The target is bacterial thioredoxin, a small protein that reduces disulfide bonds in other proteins; the sequence may be one domain of it. The binder is an antibody Fv, with a heavy chain (H:) and a light chain (L:), each numbered sequentially from its first residue. Every structure and every effect on binding described here is computed by a structure prediction model, and none is measured.

Target sequence: MSFITTYCSHCFTRNRLPVTHIDTSAKCGRCKALLFSQTPCLGKADNFDTLINSDIPVVVDFWASWCGPCQQFAPVFHEVAHELEPRMRFVKVDTEQQSTIAARYAIRSIPTLMVFKQGKLVNQINGSLPKSMFKQWLEQFMDV
Starting design, heavy then light chain: VH: QVQLQQSDAELVKPGASVKISCKASGYSVDILFIHWVKQKPEQGLEWIGYILDEVNLTKYNEKFKGKATLTADKSSSTAYMQLNSLTSEDSAVYFCKMATSSYWGQGTTLTVSS VL: DIVMTQSQKFMSTSLGNRVSVTCKASQNVGDDVAWFQQKPGQSPKTLIYSASYRYSGVPDRFTGSGSGTDFTLTINNVQSEDLAEYFCQQYHTDPYTFGGGTKLEIK

Predicted complex (target, then binder):
């Protein structure tokens, strides 16, 4: 039986569960909330390493409130999070508020989309995508 | 789970304005992405618009521009819809809905009496 | 605006039967369709998103299918609590639009 480890959407406690139990009804062992909220989590200095260190692939949207293209992409990112979690995990990082994270990954333009697996950057796109292309891009990182 | 609690029913006169609230509570309500929907028995359901407070984005169905104004207060996890220049055609039940959940608010009945 | 058409306004059935509620979009909406249940005197509840995915807590007797322009909500083994009106909605293109609804009656 294969196991995976990922964070709780509510309390960020790491949970280990069998791959056969990864569905939208799974509960966090610590806080008893739904493990997968199907909404993006806010990446901040105190949780970012926990969020990207997930066996389930994590896509991160680096954005800022002054960025028009980021604003236009935000509804797409939220809709796809609702549709694809728990097959992917979804994180947003406000580069204005999280400058240390933005510097660590050399964010020079926004929006930037990065995919992480087990803490390691595996792919990125500088810019945003239409919804159907975004889903197609993400599918290459999903196990099934 | 997220729960949405709307303000109480309103009875108002033509020409007035009303502000309907929608308070989100429950686990992890960090981002408000709230849709508003109008329901009249004979006319079905109409999408009014949404507010995504994370990026200060509002979007309106063209039919409701000038009629509805959507705002949010992140500190209280509350979205608001103001309806202006009320007429009898505005009498309806108004729902708020989180964009990413199965649950709708309980509805707010607005009656505009001439 | 994209018109969502539910051609049957009323459907009647008996307990335990299978029913299918249909919805047709006036143009391609991909899989960006949701289905809602509204019981008399209550607010709507979302059953299906992305054409075929059930929300947590929705019985598996509810299934959604279709893509593009033709969509179906199927209710297997109809129960007495399924007495409701069912609406489709597209969320592909602004403005988001709803079907006119289908009222399910149980004989």
């Amino acid at each position: 039986m294969s196991f995976i480890t990922t964070y709780c959407s509510h309390c960020f406690t790491r949970n280990r569960l069998p791959v056969t139990h990864i569905d939208t009804s799974a509960k966090c062992g610590r806080c008893k909330a739904l493990l997968f909220s199907q909404t993006p989590c806010l990446g901040k200095a105190d949780n970012f390493d926990t969020l990207i260190n997930s066996d389930i692939p994590v896509v991160v949207d680096f954005w800022a409130s002054w960025c028009g293209p980021c604003q236009q992409f935000a509804p797409v990112f939220h809709e796809v999070a609702h549709e694809l979690e728990p097959r992917m995990r979804f994180v947003k990082v406000d580069t204005e508020q999280q400058s240390t994270i933005a510097a660590r990954y050399a964010i020079r333009s926004i929006p930037t989309l990065m995919v992480f697996k087990q803490g390691k950057l595996v792919n990125q796109i500088n810019g945003s995508l239409p919804k159907s292309m975004f889903k197609q891009w993400l599918e290459q990182f999903m196990d099934v | 789970q997220v729960q949405l609690q709307q303000s109480d029913a309103e009875l108002v006169k033509p020409g007035a304005s009303v502000k309907i609230s929608c308070k989100a509570s429950g686990y992890s309500v960090d981002i408000l992405f709230i849709h508003w929907v109008k329901q009249k028995p004979e006319q079905g359901l109409e999408w009014i618009g949404y507010i995504l407070d994370e990026v200060n984005l509002t979007k309106y169905n063209e039919k409701f521009k000038g009629k509805a104004t959507l705002t949010a207060d992140k500190s209280s996890s509350t979205a608001y819809m103001q309806l202006n220049s009320l007429t009898s055609e505005d009498s309806a039940v108004y729902f708020c809905k989180m964009a990413t959940s199965s649950y709708w608010g309980q509805g707010t009945t607005l009656t505009v009496s001439s | 605006d994209i018109v969502m058409t539910q051609s049957q306004k009323f459907m009647s059935t008996s307990l335990g039967n299978r029913v299918s509620v249909t919805c047709k979009a006036s143009q391609n909406v991909g899989d960006d369709v949701a289905w809602f249940q509204q019981k008399p005197g209550q607010s709507p509840k979302t059953l299906i998103y992305s054409a075929s995915y059930r929300y947590s807590g929705v019985p598996d007797r509810f299934t959604g299918s279709g893509s593009g322009t033709d969509f179906t909500l199927t209710i297997n083994n109809v129960q007495s609590e399924d007495l409701a009106e069912y609406f489709c909605q597209q969320y592909h293109t602004d403005p988001y639009t709803f079907g006119g609804g289908t009222k399910l009656e149980i004989k």

The site centers on a target helix that presents Gln71, Ala74, Pro75, His78, His82 and Glu83. Trp63 and Lys92 lie at one side, the loop residues His10, Gln38 and Leu42 at another, and Lys131 sits on a separate helix. In the starting design, the first two heavy-chain loops (CDR-H1 and CDR-H2) cover Pro75 and His78, and H:Glu54 forms a salt bridge with Lys92. The third loop (CDR-H3) reaches His82. The light chain meets His82 and Glu83, and L:Asp32 pairs with Lys131. This design is the first incumbent, the running best against which each mutant is compared.

The first mutant carries H:L52G, in CDR-H2. It ranks lower than the incumbent, which stays. H:Leu52 packs against Ala74, Pro75 and His78, whereas the glycine has no confidently placed contacts. Losing a nonpolar side chain over this patch probably accounts for the drop.

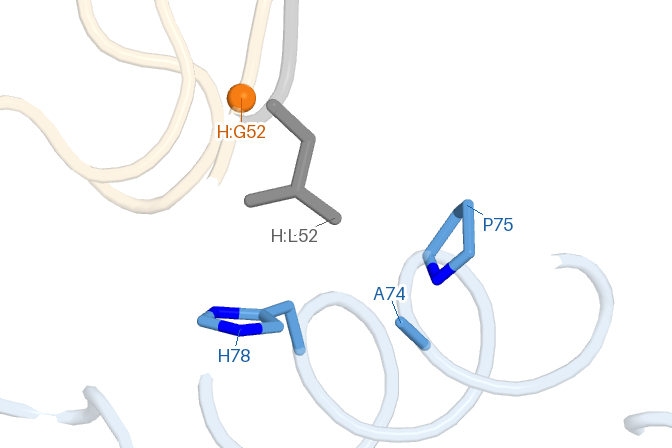
H:L52G beside Ala74, Pro75 and His78, laid onto the earlier pose, with the old side chain gray, the new one orange and the target blue. Only one of the repeated predictions is pictured each time, with dashes for its possible hydrogen bonds; a bond that most other predictions lack is treated as absent in the text.

The next mutant combines L:S50I and L:S56K, both in CDR-L2. Predicted binding is weaker, and neither mutation is kept. L:Ser50 rests on Glu83 and L:Ser56 only grazes Thr24 and Ser25; the mutant's contacts are not confidently placed. Nonpolar isoleucine may suit acidic Glu83 less well than serine does, but the pair leaves the two effects unseparated.

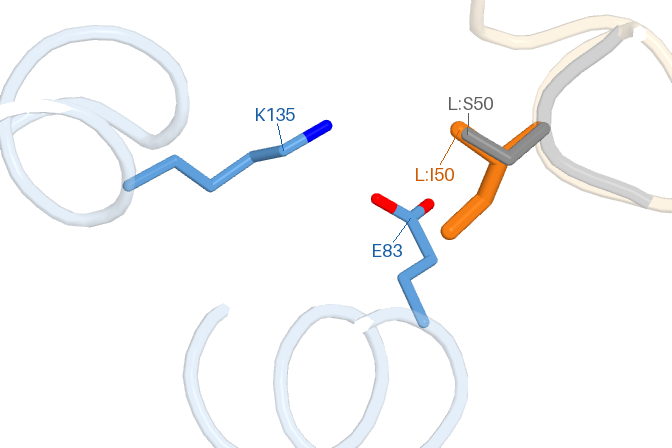
L:S50I near Glu83 and Lys135, laid onto the earlier pose.

H:S102G changes CDR-H3 alone. This mutant ranks far higher and becomes the incumbent. H:Ser102 has no steady contact, and H:Gly102 merely grazes His82, but neighboring H:Ser101 now hydrogen-bonds to His82 through both its backbone and its side chain. L:Tyr53 also gains packing on Arg87, while H:Thr100 and L:Tyr49 lose theirs on His82. The smaller residue may give the loop room to settle differently.

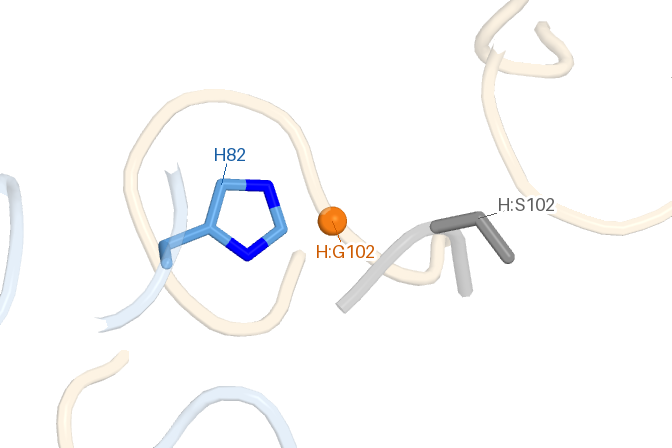
H:S102G and target residue His82.

A double mutant follows, with H:D30E in CDR-H1 and H:E54Q in CDR-H2. Its predicted binding is much weaker, so the incumbent remains. H:Asp30 packs on Leu42; H:Glu54 packs on Trp63 and Lys92, hydrogen-bonds to His78 and forms the salt bridge with Lys92. None of this is confidently retained. Glutamine has no charge to offer the lysine, a likely contributor, though the shared result cannot be assigned to it alone.

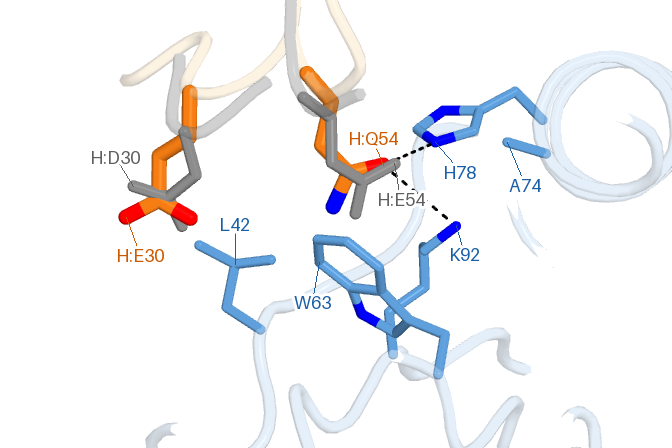
H:E54Q and H:D30E, with Leu42, Trp63, Ala74, His78 and Lys92.

H:V55E, in CDR-H2, is tested by itself. The mutant ranks far lower and is set aside. H:Val55 packs on Trp63, Gln71 and Ala74; H:Glu55 keeps Trp63 but trades the other two for Ser65. Nearby, H:Glu54 loses its hydrogen bond to His78, and H:Leu57 moves from Pro75 to Gln71. A charged side chain is probably a poor substitute for a compact nonpolar one here.

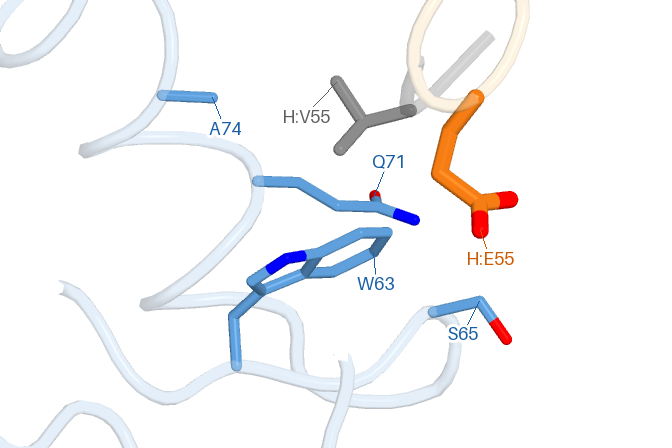
H:V55E among Trp63, Ser65, Gln71 and Ala74.

H:D30E returns, this time with H:Y50Q in CDR-H2. Predicted binding is again much weaker, and both mutations are dropped. H:Glu30 still packs on Leu42 as H:Asp30 does, but H:Gln50 has no steady contact where H:Tyr50 packs on Pro75. The loss of an aromatic ring against proline is a plausible cause, although H:D30E is not excluded.

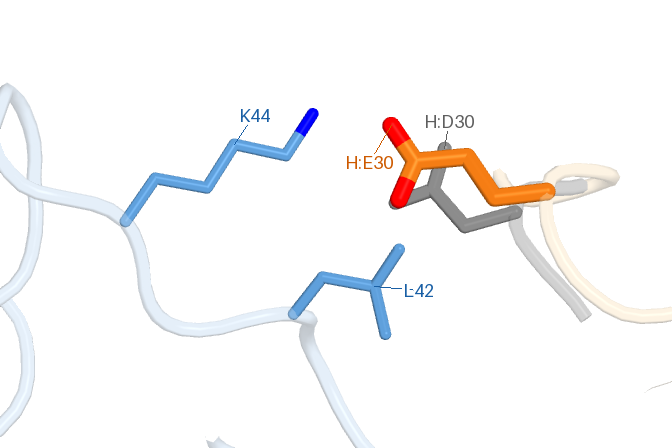
H:D30E near Leu42 and Lys44.

One mutation in each chain comes next: H:V29N in CDR-H1 and L:Y55H in CDR-L2. The mutant ranks higher, and both changes are carried forward. H:Val29 has no steady contact, whereas the side chain of H:Asn29 hydrogen-bonds to Thr39 and to the backbone of Pro40. L:His55 touches His82 more lightly than L:Tyr55 does, while L:Tyr49 regains packing there. The new polar contacts may explain the gain, but this pair does not isolate them.

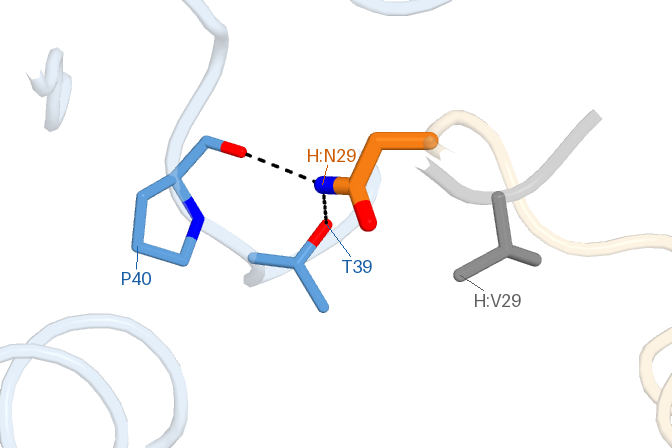
H:V29N at the target loop residues Thr39 and Pro40.

H:E54Y in CDR-H2 is paired with L:Y49R, at a framework position beside CDR-L2. This mutant ranks far lower, leaving the incumbent unchanged. The contacts of H:Glu54 with Trp63, His78 and Lys92, and the packing of L:Tyr49 on His82 and Glu83, have no confident replacements. Tyrosine, like glutamine before it, lacks the negative charge that pairs with Lys92; the share due to L:Y49R is unknown.

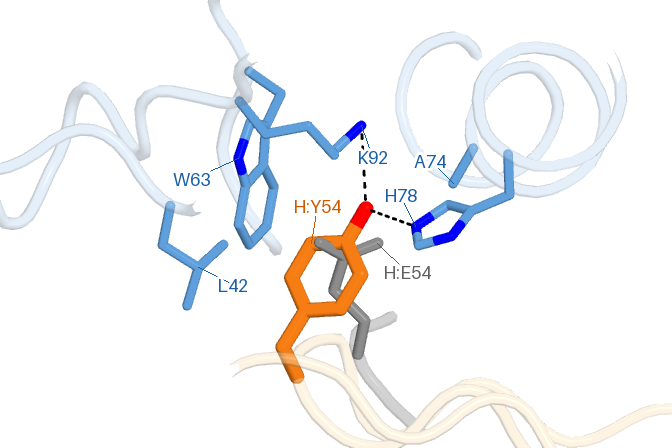
H:E54Y, with Leu42, Trp63, Ala74, His78 and Lys92.

H:S28P in CDR-H1 and H:T100S in CDR-H3 are introduced together. Predicted binding is stronger, and the double mutant is the new incumbent. H:Ser28 only brushes His10, Ser37 and Thr39, while H:Pro28 packs on His10 and Ser37. H:Ser100 loses the light touch of H:Thr100 on Glu79 and His82, and H:Asn29 keeps its bond to the Pro40 backbone but not the one to Thr39. Proline's larger nonpolar surface may help, though the gain belongs to the pair.

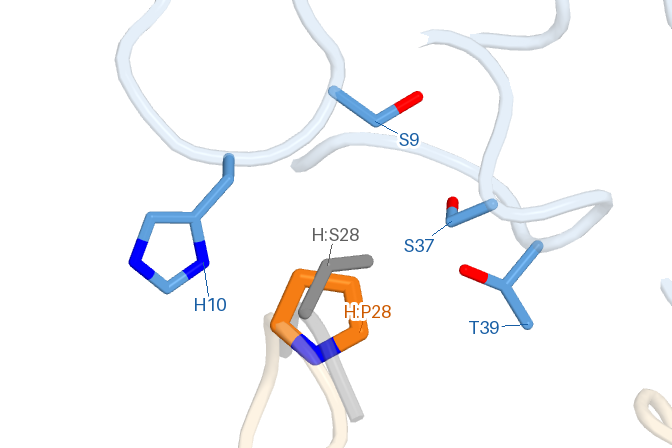
H:S28P near Ser9, His10, Ser37 and Thr39.

L:Y53T in CDR-L2 and L:T93S in CDR-L3 form the next mutant. It ranks level with the incumbent, and neither mutation is adopted. L:Tyr53 packs on and hydrogen-bonds to Arg87; L:Thr53 does neither. L:Ser50 also loses its packing on Glu83, and position 93 has no steady contact either way. The Arg87 contacts may therefore contribute little to the predicted binding.

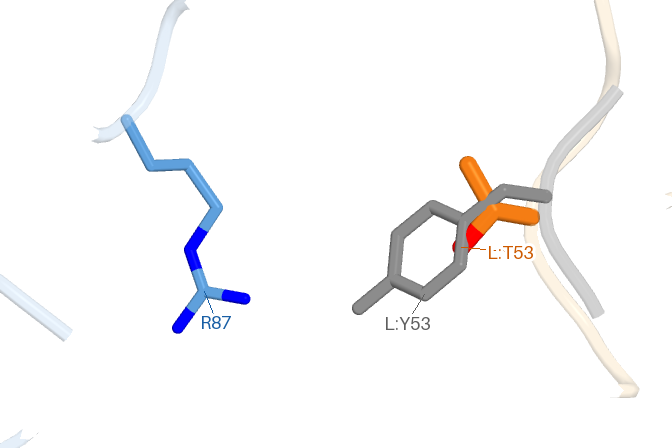
L:Y53T and target residue Arg87.

H:I31D in CDR-H1 is combined with L:Y49W. The mutant ranks far lower and is not retained. H:Ile31 packs on Leu42 and His78, but H:Asp31 only skims Leu42. L:Trp49 still packs on Glu83 yet loses the contact with His82 and the hydrogen bond to Gln38. Placing a charge against nonpolar Leu42 is a likely penalty, and the tryptophan may add its own.

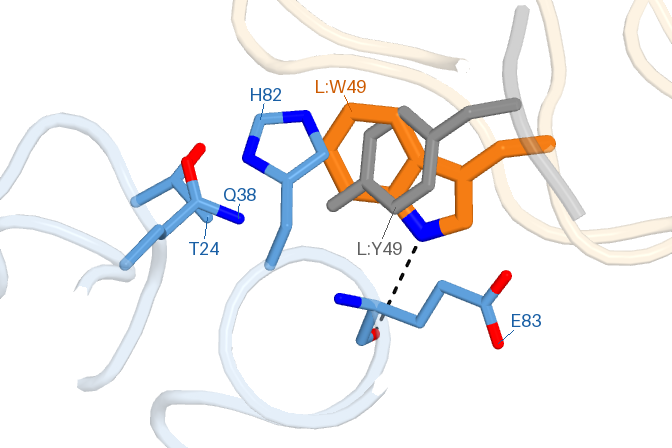
L:Y49W near Thr24, Gln38, His82 and Glu83.

H:S101I in CDR-H3 joins L:D32K in CDR-L1. Predicted binding falls sharply, and the incumbent holds. H:Ser101 lightly touches His82, and L:Asp32 forms a salt bridge with Lys131 despite lying near the like charge of Glu83. Neither replacement has a confident contact. A lysine facing Lys131 would swap attraction for repulsion, a probable but not isolated cause.

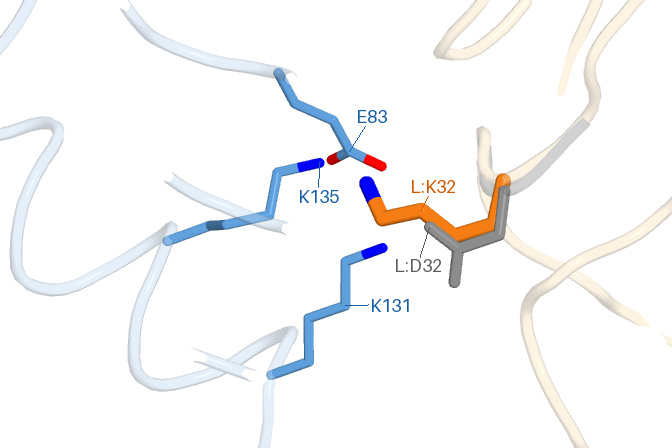
L:D32K near Glu83, Lys131 and Lys135, laid onto the earlier pose.

H:N29V restores valine at position 29, as a single change. The mutant ranks far lower, so H:Asn29 stays. Its hydrogen bond to the Pro40 backbone disappears, H:Val29 makes no steady contact, and the whole binder adopts a different pose. Valine's nonpolar side chain cannot replace that bond, which seems to matter in this context.

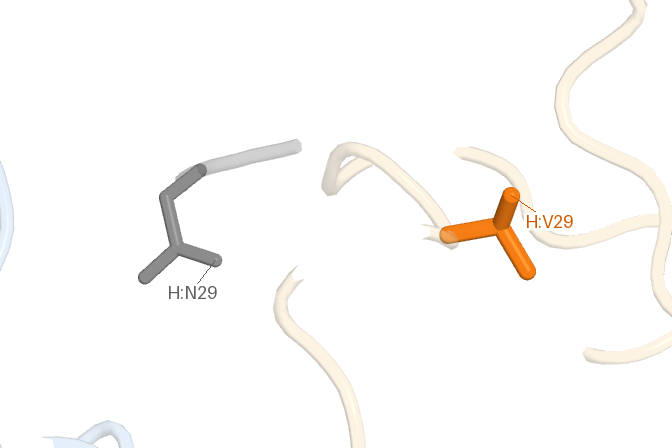
H:N29V, with the old binder laid onto the new pose and no target residue close enough to be drawn.

The last mutant combines H:D30N in CDR-H1, H:A99G in CDR-H3 and L:Y53T in CDR-L2. It ranks higher, and all three mutations are kept. Positions 30 and 99 have no steady contact afterward, and L:Thr53 again gives up Arg87. L:Ser50 now hydrogen-bonds to Glu83 instead of packing on it. These contacts do not clearly explain the improvement, and no single mutation can claim it.

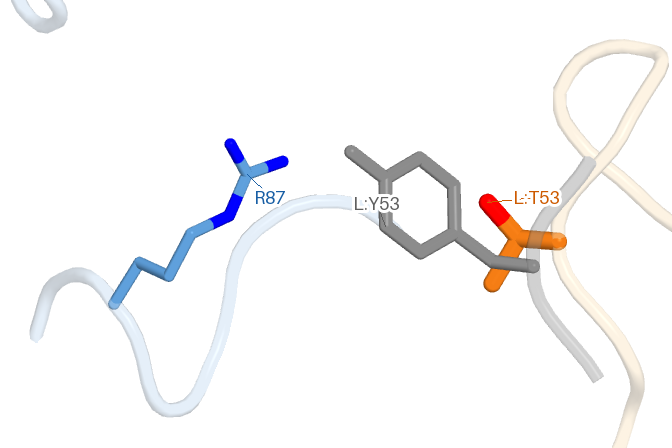
L:Y53T and target residue Arg87.

This mutant is the overall best and ranks far higher than the starting design. Whether it binds in reality is unknown.

Final design, heavy then light chain: VH: QVQLQQSDAELVKPGASVKISCKASGYPNNILFIHWVKQKPEQGLEWIGYILDEVNLTKYNEKFKGKATLTADKSSSTAYMQLNSLTSEDSAVYFCKMGSSGYWGQGTTLTVSS VL: DIVMTQSQKFMSTSLGNRVSVTCKASQNVGDDVAWFQQKPGQSPKTLIYSASTRHSGVPDRFTGSGSGTDFTLTINNVQSEDLAEYFCQQYHTDPYTFGGGTKLEIK

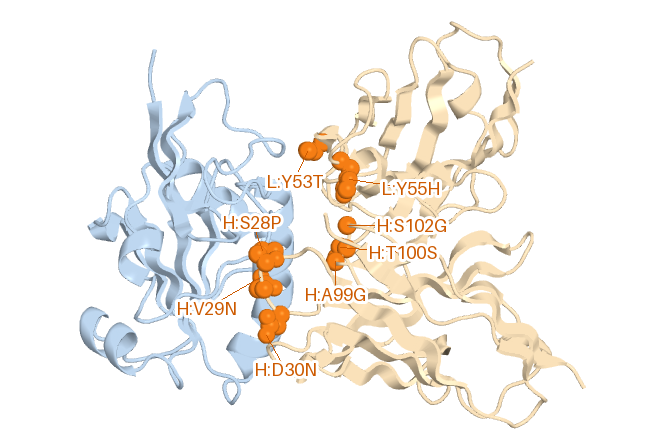
The whole final complex, with the target pale blue, the binder pale orange and the side chains that differ from the start as orange spheres.

The predictions favor a binder that places nonpolar and aromatic side chains over Ala74, Pro75 and His78. H:Leu52 has the clearest support, since its change to glycine is tested alone; H:Ile31 and H:Tyr50 have support only from paired mutations, and H:Phe33 and H:Leu57 are untested. Beside this patch, H:Val55 should stay compact and uncharged against Trp63, Gln71 and Ala74. H:Glu54 appears to need its negative charge for Lys92, as both neutral replacements accompany large losses.

At the loop edge, a polar H:Asn29 suits the Pro40 backbone, and H:Pro28 is a reasonable partner against His10 and Ser37. In CDR-H3, glycine at H:102 is strongly favored, and a small polar H:Ser101 appears to suit His82. On the light chain, L:Asp32 fits Lys131, L:Tyr49 serves Gln38, His82 and Glu83, and L:Ser50 pairs with Glu83, though the evidence for all three comes from combined mutations. L:Tyr53 looks dispensable. What to avoid is a charge on the nonpolar patch, the loss of acidic groups facing Lys92 and Lys131, and bulk in CDR-H3 near His82.